# Reading a Binder's Interface on the Head Decoration Protein

Our target is the head decoration protein, a viral protein that studs the outside of a phage capsid. The binder is a minibinder of 87 residues. Every structure here is modelled, and whether a mutation strengthens, weakens or preserves binding is also judged by computation; nothing is measured.

Target sequence: MTKDIPYNKPSFLHWEGHPTNSRAVLTAGEAFETGELLVFTDKGYEPYKGTELTADATKAPQGVVVAIALEDAAKGGKAACIVRVATVMKDKLTGVAADAFDTGKPLAGFDAHFSRQQIALVTSVEAQRAFK

Starting binder sequence: GEKIKLIYVDVPNLPLISKKTFKKIIKKVYEEYKEELKEKYDELVLLFDDPDSEKDEDESELSASIDKDGIAKAYNDGDLIFEFKLN

A model of the two together, with the target as the first chain:
């Protein structure tokens, strides 16, 4: 069965590579919303709460460990997500303060997991100056 | 840029299907959308999903592209696994 979906850039997505690489359909381990940062757990992908991954991204499992939701999903549901090769404006994410990755903040160090998947988390100001 | 038509494709038992079956599915999607591809888009991009999957680890990501020349490319986790001409 096929289902058309719009190929658009949500507000947080500055740039992405080809969708065959940058996007995947992922299973929600807990409900999530468009624009949320997701982490892989034994139940599937769910909003990151600050404890699911080590700060040292070199010790994370291989594959899609983190993602950014392109759609809402209920628990057990499926949604397209950004999984690789993209530039994302962190100040436009859902439920994420612009300084959340700063030292001493809840997401400090979590951005390294995105970098490992070639996802750059930048501010919208930085995005205006960067290409790719 | 490039105009892309993005399509979800539900494939029951996706991890168990053969390469031959996967090519047939891609060809079927192409036949369904080829006029729209010809007229409106530079390529079709297919995101595959097993609607009955309850996987609890990193999911294998299957996708494909189909361009105006009828070249299909299939990907697993972003890596090209095969390509073929649909004609």
């Amino acid at each position: 069965m096929t289902k058309d979906i719009p190929y658009n850039k949500p507000s947080f997505l500055h740039w992405e590579g080809h969708p065959t690489n940058s996007r995947a359909v992922l299973t929600a381990g807990e409900a999530f919303e468009t624009g949320e940062l997701l982490v892989f757990t034994d139940k599937g992908y769910e909003p990151y709460k600050g404890t699911e991954l080590t700060a040292d991204a070199t010790k994370a499992p291989q594959g899609v460990v983190v993602a950014i939701a392109l759609e809402d999903a209920a628990k057990g549901g499926k949604a397209a997500c950004i999984v690789r090769v993209a530039t994302v404006m962190k100040d436009k994410l859902t439920g994420v303060a612009a300084d959340a990755f700063d030292t001493g903040k809840p997401l400090a160090g979590f951005d390294a997991h995105f970098s490992r998947q070639q996802i750059a988390l930048v501010t919208s100001v930085e995005a205006q100056r960067a290409f790719k | 840029g490039e105009k892309i038509k993005l399509i979800y494709v539900d494939v029951p038992n996706l991890p168990l299907i053969s390469k031959k079956t996967f090519k047939k599915i891609i060809k079927k999607v192409y036949e369904e959308y080829k006029e729209e591809l010809k007229e409106k888009y530079d390529e079709l991009v297919l995101l595959f999903d097993d609607p009955d999957s309850e996987k609890d680890e990193d999911e294998s990501e299957l996708s494909a592209s189909i361009d105006k020349d009828g070249i299909a490319k299939a990907y697993n986790d972003g890596d090209l696994i095969f390509e073929f001409k649909l004609n």

The site on the target begins with its first strand, Met1 to Asp4, and runs on through Ile5, Pro6 and Tyr7. Beside it lie Pro19 and Thr20, the strand from Arg23 to Thr27, and the basic residues Lys78 and Arg84. It is a mixed surface: exposed strand backbone, greasy patches and scattered charges.

In the starting model, the binder's first strand pairs with the target's first strand through backbone hydrogen bonds. Its second strand, nearby loops and one helix cover the rest. This design is the first current lead, and each design below alters whichever lead stands at the time.

## Ile4Ala with Asp50Tyr

What happens to affinity for the target when Ile4Ala, in the binder's first strand, and Asp50Tyr, in a loop, are introduced together?

Result: Predicted affinity falls, and the current lead stays. In the lead, Ile4 packs against the target's Tyr7 and Pro19, while the backbone of Asp50 hydrogen-bonds to Lys78. The variant has no reliable modelled pose, so its new contacts can't be read. Alanine is much smaller than isoleucine, so lost greasy contact is a plausible inference, but Asp50Tyr may share the blame.

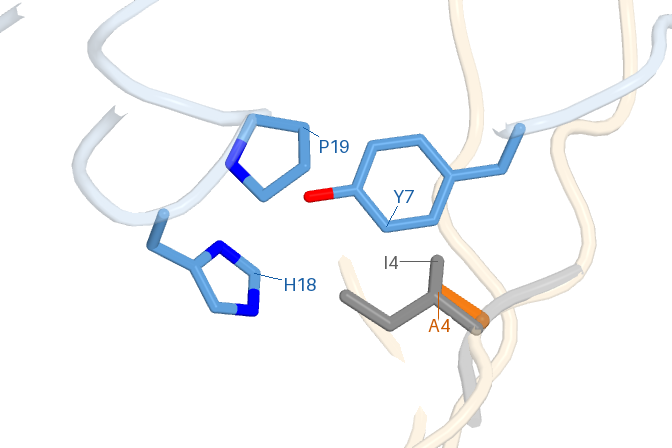
Ile4Ala near the target's Tyr7, His18 and Pro19, with the old side chain gray, the new one orange and target residues blue. Throughout, dashed lines are the polar contacts of just the one model drawn; the text counts only contacts that most of the models share.

## Glu43Ser with Gly78Asp

Can you please tell me, is the variant with Glu43Ser, in the second strand, and Gly78Asp, in a loop, better, worse or the same as the current lead for binding the target?

Result: Worse, by prediction, so neither mutation is kept. Glu43 hydrogen-bonds to the target's His18 and packs on it; Gly78 only grazes Thr20, Asn21 and Arg84. The variant's placement is too uncertain to show what replaces these contacts. Serine is shorter than glutamate, so we may infer that it reaches His18 less well.

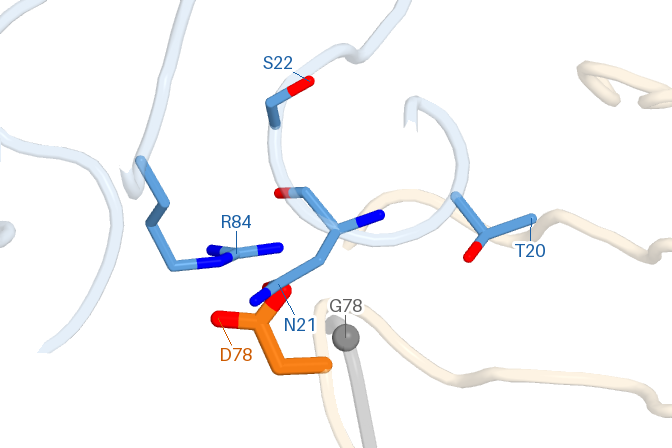
Gly78Asp beside the target's Thr20, Asn21, Ser22 and Arg84.

## Leu6Lys with Val45Ile

If Leu6Lys, in the first strand, and Val45Ile, in the second, went into the binder, would the complex with the target be more or less stable?

Result: Less stable, the prediction says, and the lead is unchanged. Leu6 packs on the target's Ile5, Tyr7 and Arg23 and pairs with Ile5 through backbone. Val45 packs on Thr20. No dependable pose exists for the variant. The likelier problem, by inference, is lysine: it puts a positive charge in a greasy spot close to Arg23.

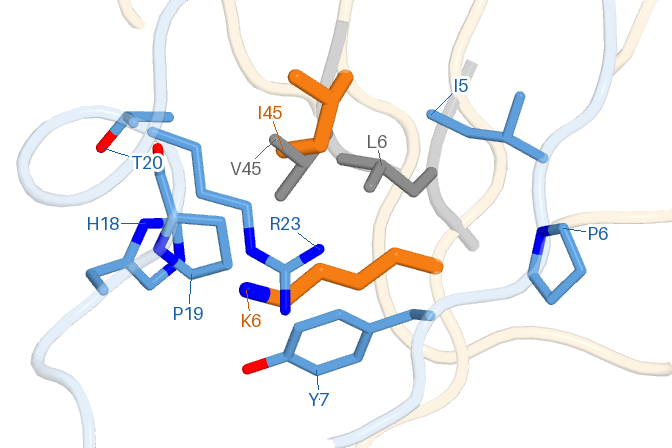
Leu6Lys and Val45Ile near the target's Ile5, Tyr7, Pro19, Thr20 and Arg23.

## Asp49Asn with Asp77Gly

So if I introduce Asp49Asn, in the second strand, and Asp77Gly, in a loop, does binding go down?

Result: No, predicted binding goes up, and by a large margin. Both mutations are carried forward in a new current lead. Asn49 still packs on the target's Val25 but gives up the salt bridge that Asp49 made with Lys78. Gly77 gains a backbone hydrogen bond to Arg84, which Asp77 only brushed. Perhaps glycine, having no side chain, lets the loop come closer; that is inference, and the pair is never separated.

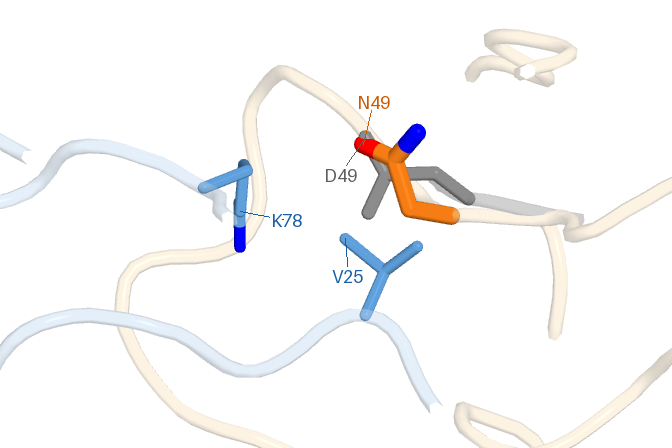
Asp49Asn beside the target's Val25 and Lys78.

## Tyr8Phe with Gly77Asp

Would the variant with Tyr8Phe, in the first strand, and Gly77Asp, which restores the starting loop residue, be a stronger or a weaker candidate for binding the target?

Result: Weaker, it seems, and by a wide predicted margin; the lead keeps Tyr8 and Gly77. Tyr8 hydrogen-bonds to the target's Glu71, packs on Lys3, Ile5 and Ala80, and pairs with Lys3 through backbone. Gly77 has its backbone bond to Arg84. The variant's pose can't be trusted. Phenylalanine lacks tyrosine's hydroxyl, so losing the Glu71 bond is a fair inference, but Gly77Asp may matter as much.

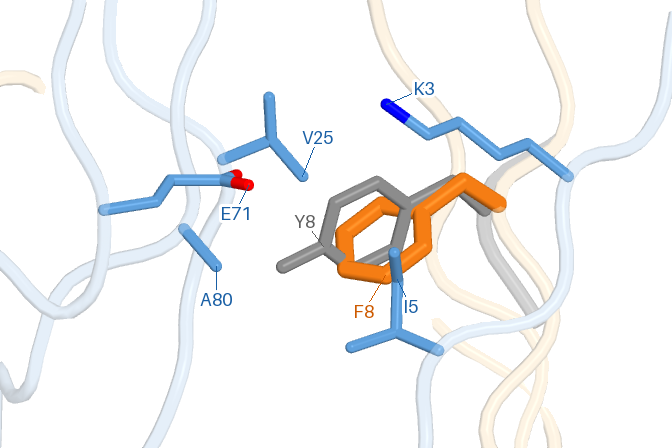
Tyr8Phe among the target's Lys3, Ile5, Val25, Glu71 and Ala80.

## Ile7Leu with Leu47Ile

Could you be kind and say whether, after Ile7Leu in the first strand and Leu47Ile in the second, the binder attaches to the target better than before?

Result: No, it is predicted to attach far less well, and the lead holds. Ile7 packs on the target's Thr2, and Leu47 packs on Val25. Both swaps keep a greasy side chain of the same size and change only its branching. With no firm pose for the variant, the contacts leave the size of the drop unexplained.

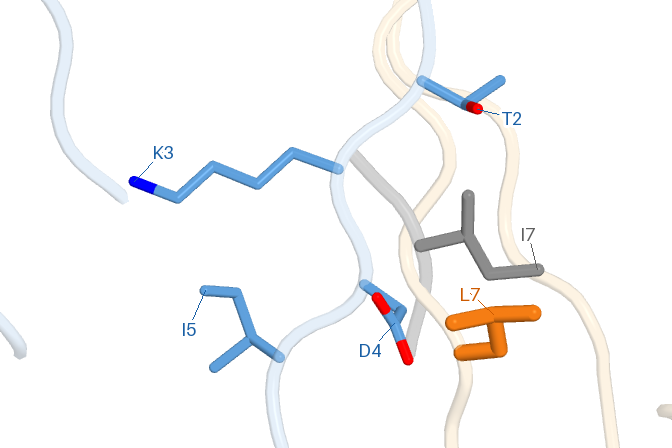
Ile7Leu near the target's Thr2, Lys3, Asp4 and Ile5.

## Leu6Tyr with Tyr8Ile

What happens to affinity for the target when Leu6Tyr and Tyr8Ile, both in the first strand, are introduced into the binder?

Result: Predicted affinity falls steeply, and neither mutation is kept. Leu6 packs on the target's Ile5, Tyr7, Pro19 and Arg23; Tyr8 has its hydrogen bond to Glu71. The model can't place the variant with confidence. Isoleucine cannot make a side-chain hydrogen bond, so losing the Glu71 contact is a likely cost, though Leu6Tyr is not cleared.

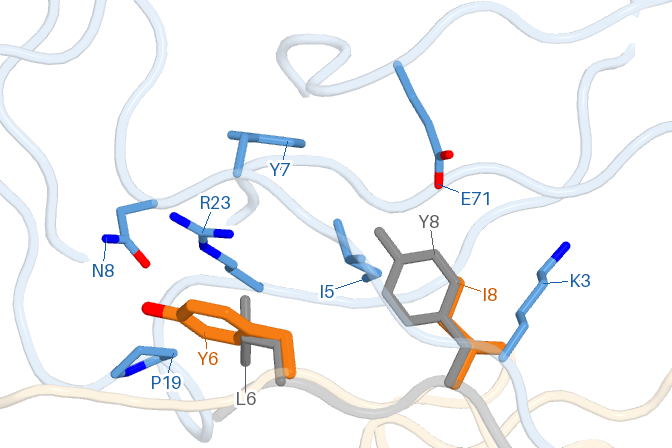
Leu6Tyr and Tyr8Ile among the target's Ile5, Tyr7, Pro19, Arg23 and Glu71.

## Leu6Val with Tyr8Phe

Can you please tell me, is the variant with Leu6Val and Tyr8Phe better, worse or the same as the current lead for binding the target?

Result: Worse, by prediction, and the lead remains. This time the pose is readable. Both residues keep their backbone pairing, but Val6 packs only on the target's Ile5, losing Tyr7, Pro19 and Arg23. Phe8 loses Glu71 and Ala80 and gains Val25. Valine is smaller than leucine, so shorter reach is a reasonable inference for part of the loss.

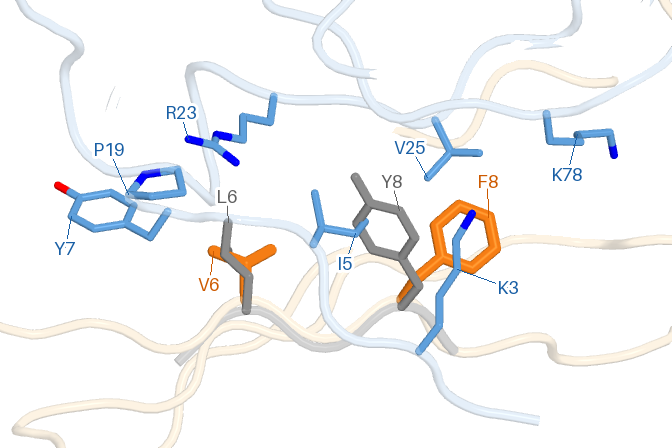
Leu6Val and Tyr8Phe near the target's Lys3, Ile5, Tyr7, Pro19 and Arg23.

## Tyr8Ala with Glu61Ser

If Tyr8Ala, in the first strand, and Glu61Ser, in a loop, went into the binder, would the complex with the target be more or less stable?

Result: Far more stable, according to the prediction, so both mutations join the current lead. Ala8 keeps the backbone pairing with the target's Lys3 and packs on Ile5, but gives up Glu71 and Ala80. Ser61 trades a salt bridge with Arg84 for a hydrogen bond. Elsewhere, Leu47 gains contact with Arg23 and Ala24. Perhaps a small residue at 8 avoids the cost of a bulky one that lacks tyrosine's hydroxyl, but the two mutations' shares are unknown.

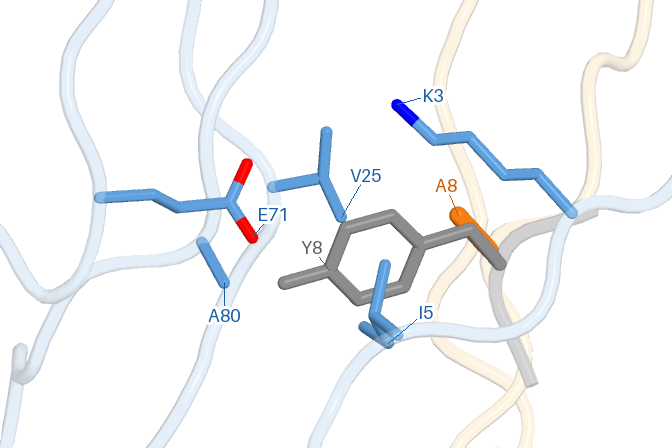
Tyr8Ala among the target's Lys3, Ile5, Val25, Glu71 and Ala80.

## Leu6Tyr with Ile7Val

So if I introduce Leu6Tyr and Ile7Val, neighbors in the first strand, does binding go down?

Result: Yes, it drops sharply in the prediction, and the lead is untouched. Yet Tyr6 keeps leucine's contacts and adds the target's Arg23, and Val7 still packs on Thr2. The losses lie nearby: Ile4 leaves Tyr7, and Leu47 leaves Ala24 while gaining Ile5. Tyrosine is bulkier than leucine, so crowding of its neighbors is one inference.

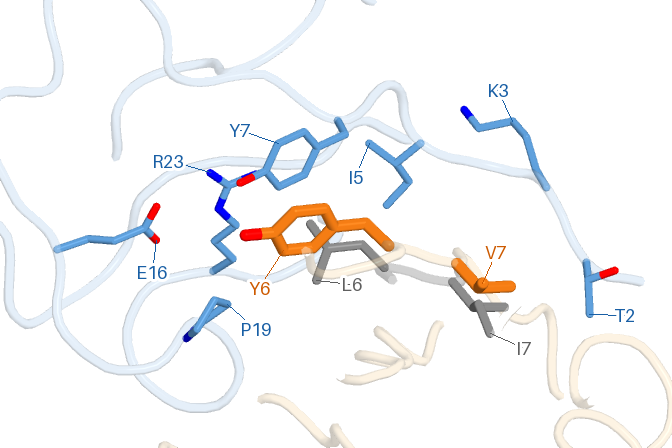
Leu6Tyr and Ile7Val near the target's Thr2, Ile5, Tyr7, Pro19 and Arg23.

## Lys40Asp with Asp58Gln

Would the variant with Lys40Asp, in the helix, and Asp58Gln, in a loop, be a stronger or a weaker candidate for binding the target?

Result: Weaker, it seems, by a large predicted margin, and the lead stays. Lys40 touches nothing steadily on the target, before or after. Asp58 loses its backbone hydrogen bond to Tyr45; Gln58 packs on Phe40, and its side chain bonds to the backbone of Gln62. Leu6 also loses Pro19. These contacts don't settle which mutation does the harm.

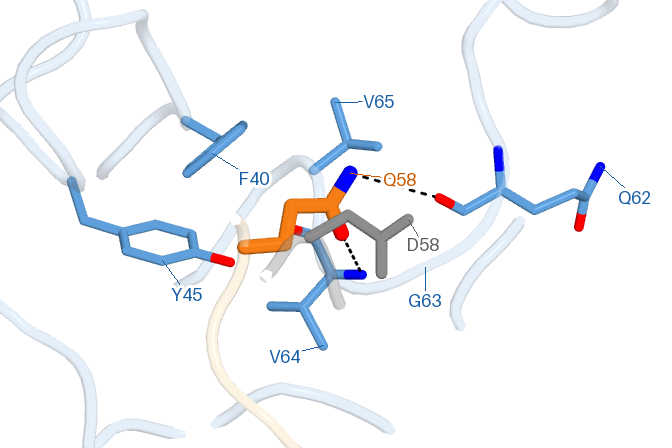
Asp58Gln near the target's Phe40, Tyr45 and Gln62.

## Glu35Lys with Asp58Gln

Could you be kind and say whether, after Glu35Lys in the helix and Asp58Gln again in the loop, the binder attaches to the target better than before?

Result: No, about as before, by prediction, so the lead is not replaced. Residue 35 has no steady contact with the target either way. Gln58 again swaps the backbone bond to Tyr45 for packing on Phe40. Asp58Gln can therefore be tolerated, at least beside Glu35Lys, which makes Lys40Asp the likelier culprit in the previous design.

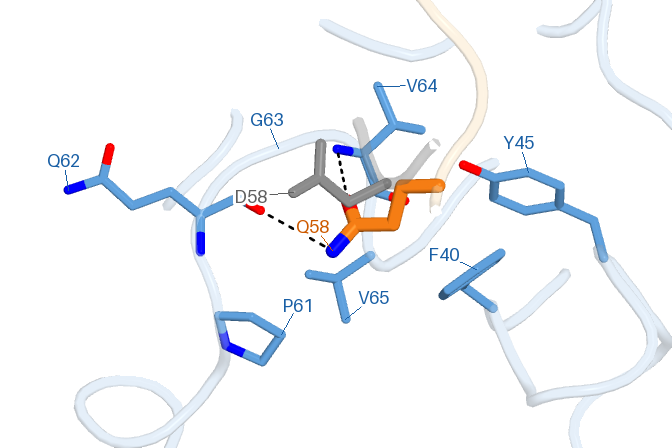
Asp58Gln near the target's Phe40, Tyr45 and Gln62, in the variant that also carries Glu35Lys.

## Ile7Val with Leu47Met

What happens to affinity for the target when Ile7Val, in the first strand, and Leu47Met, in the second, are introduced into the binder?

Result: Predicted affinity falls, and both mutations are dropped. Val7 still packs on the target's Thr2. Met47 keeps Arg23, Ala24 and Val25 and even adds Ile5. On contacts alone the variant looks no poorer, so the contacts don't explain the result.

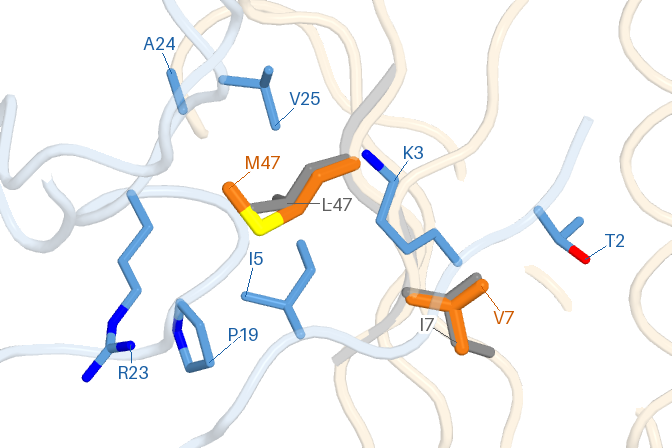
Ile7Val and Leu47Met near the target's Thr2, Ile5, Arg23, Ala24 and Val25.

## Ile4Met with Glu32Ser

Can you please tell me, is the variant with Ile4Met, in the first strand, and Glu32Ser, in the helix, better, worse or the same as the current lead for binding the target?

Result: Much worse, by prediction, and the lead survives. Ile4 packs on the target's Tyr7 and Pro19, and Glu32 hydrogen-bonds to Thr2. The variant lacks a trustworthy pose. Serine is shorter than glutamate, so a lost bond to Thr2 is a possible inference, but Ile4Met may be equally at fault.

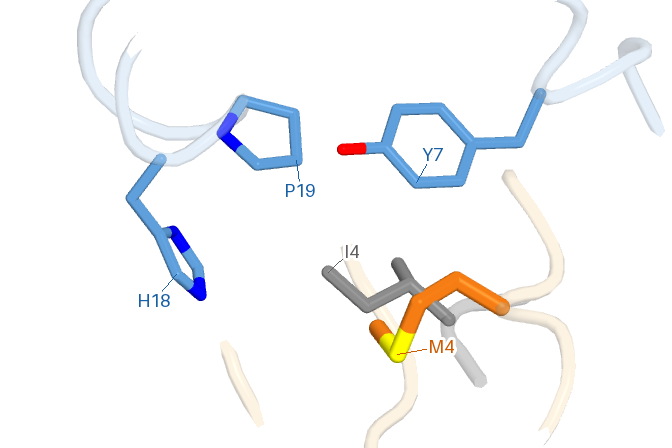
Ile4Met near the target's Tyr7, His18 and Pro19.

## Ser61Glu with Ala64Phe

If Ser61Glu, which restores the starting loop residue, and Ala64Phe, in the third strand, went into the binder, would the complex with the target be more or less stable?

Result: Far less stable, the prediction says, and the lead keeps Ser61 and Ala64. Glu61 regains its salt bridge with the target's Arg84, while Phe64, like Ala64, only grazes Thr20. Leu6 loses Pro19, and Glu32 loses Thr2. Phenylalanine is far larger than alanine, so disturbance from its bulk is one inference; Ser61Glu may contribute too.

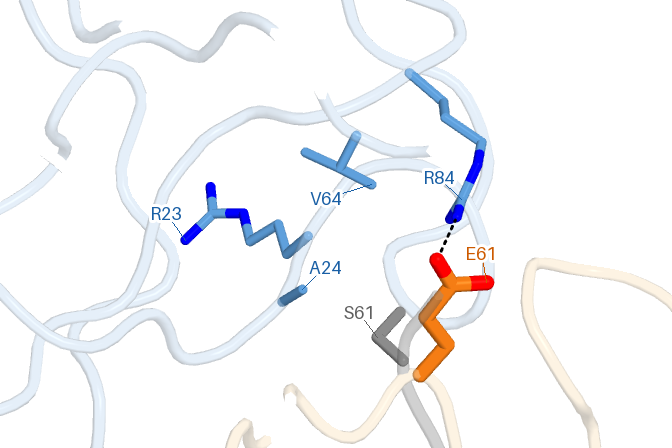
Ser61Glu near the target's Arg23, Ala24, Val64 and Arg84.

## Asp10Glu with Glu32Arg

So if I introduce Asp10Glu, at the end of the first strand, and Glu32Arg, in the helix, does binding go down?

Result: No, it holds about steady in the prediction, and the lead is retained. Glu10 keeps the backbone pairing with the target's Met1 but loses its packing there. Arg32 still hydrogen-bonds to Thr2, as Glu32 does. Both old and new residues at 32 are long and polar, which may be why the swap is tolerated.

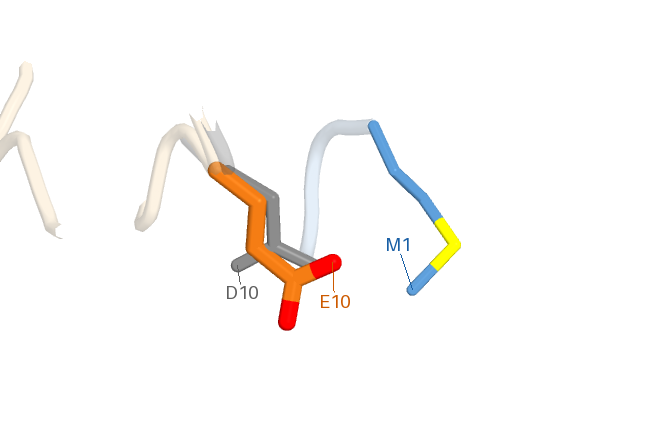
Asp10Glu beside the target's Met1.

## Leu47Lys with Gly77Ala

Would the variant with Leu47Lys, in the second strand, and Gly77Ala, in a loop, be a stronger or a weaker candidate for binding the target?

Result: Weaker, it seems, and far weaker by prediction; the lead stands. Lys47 abandons the target's Arg23, Ala24 and Val25 for a hydrogen bond to the backbone of Pro19. Ala77 loses the backbone bond to Arg84, and Asp50 loses its own to Lys78. A positive lysine suits a greasy patch beside Arg23 poorly, we may infer, though Gly77Ala may also cost something.

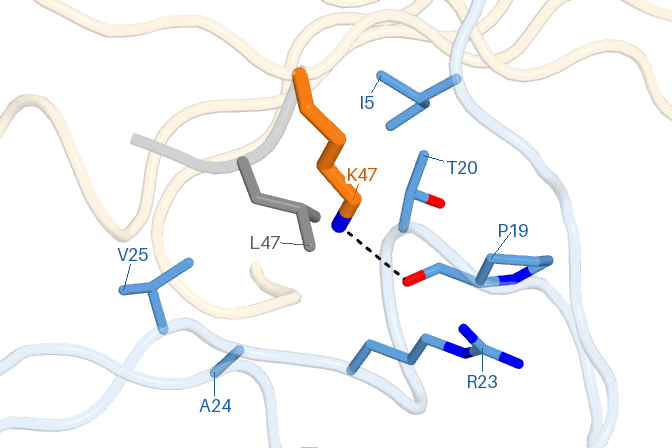
Leu47Lys near the target's Pro19, Arg23, Ala24 and Val25.

## The design that stands

The overall best is the lead carrying Asp49Asn, Asp77Gly, Tyr8Ala and Glu61Ser. It is predicted to bind far better than the starting design.

Final binder sequence: GEKIKLIAVDVPNLPLISKKTFKKIIKKVYEEYKEELKEKYDELVLLFNDPDSEKDEDESSLSASIDKDGIAKAYNGGDLIFEFKLN

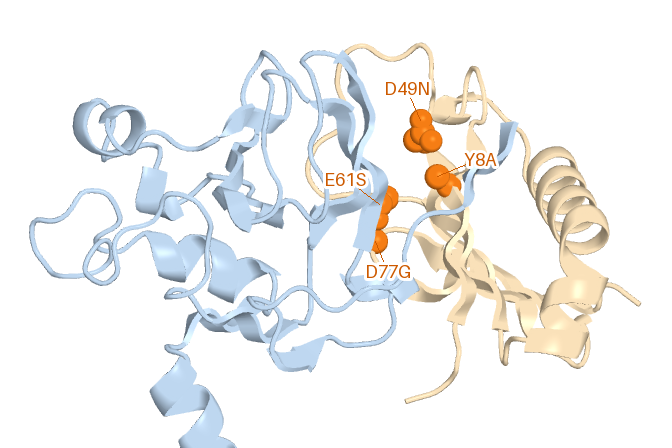
The whole final complex, with the target pale blue, the binder pale orange and the side chains that differ from the start shown as orange spheres.

## What this target wants from a binder

The predictions favor a first strand that pairs with the target's Met1, Lys3 and Ile5 through backbone, with greasy side chains at Ile4, Leu6 and Ile7. Every replacement tried at these three positions sits in a losing variant, though always with a partner. At position 8, alanine appears in a winning pair, while phenylalanine and isoleucine appear only in losing ones.

In the second strand, Leu47 covers Arg23, Ala24 and Val25, and isoleucine, methionine and lysine there all come with losses. Position 43 seems to favor a glutamate that can reach His18. Near the basic residues, more negative charge is not automatically better: Asn49, Gly77 and Ser61 all belong to the best design, despite two lost salt bridges.

Some places look forgiving. Position 32 accepts arginine alongside Asp10Glu, and position 58 accepts glutamine alongside Glu35Lys. What the predictions warn against is lysine in the greasy patches, reshaped side chains along the first strand, and any side chain at position 77. Since the mutations always came in pairs, each of these lessons is a lead to test singly, not a settled rule.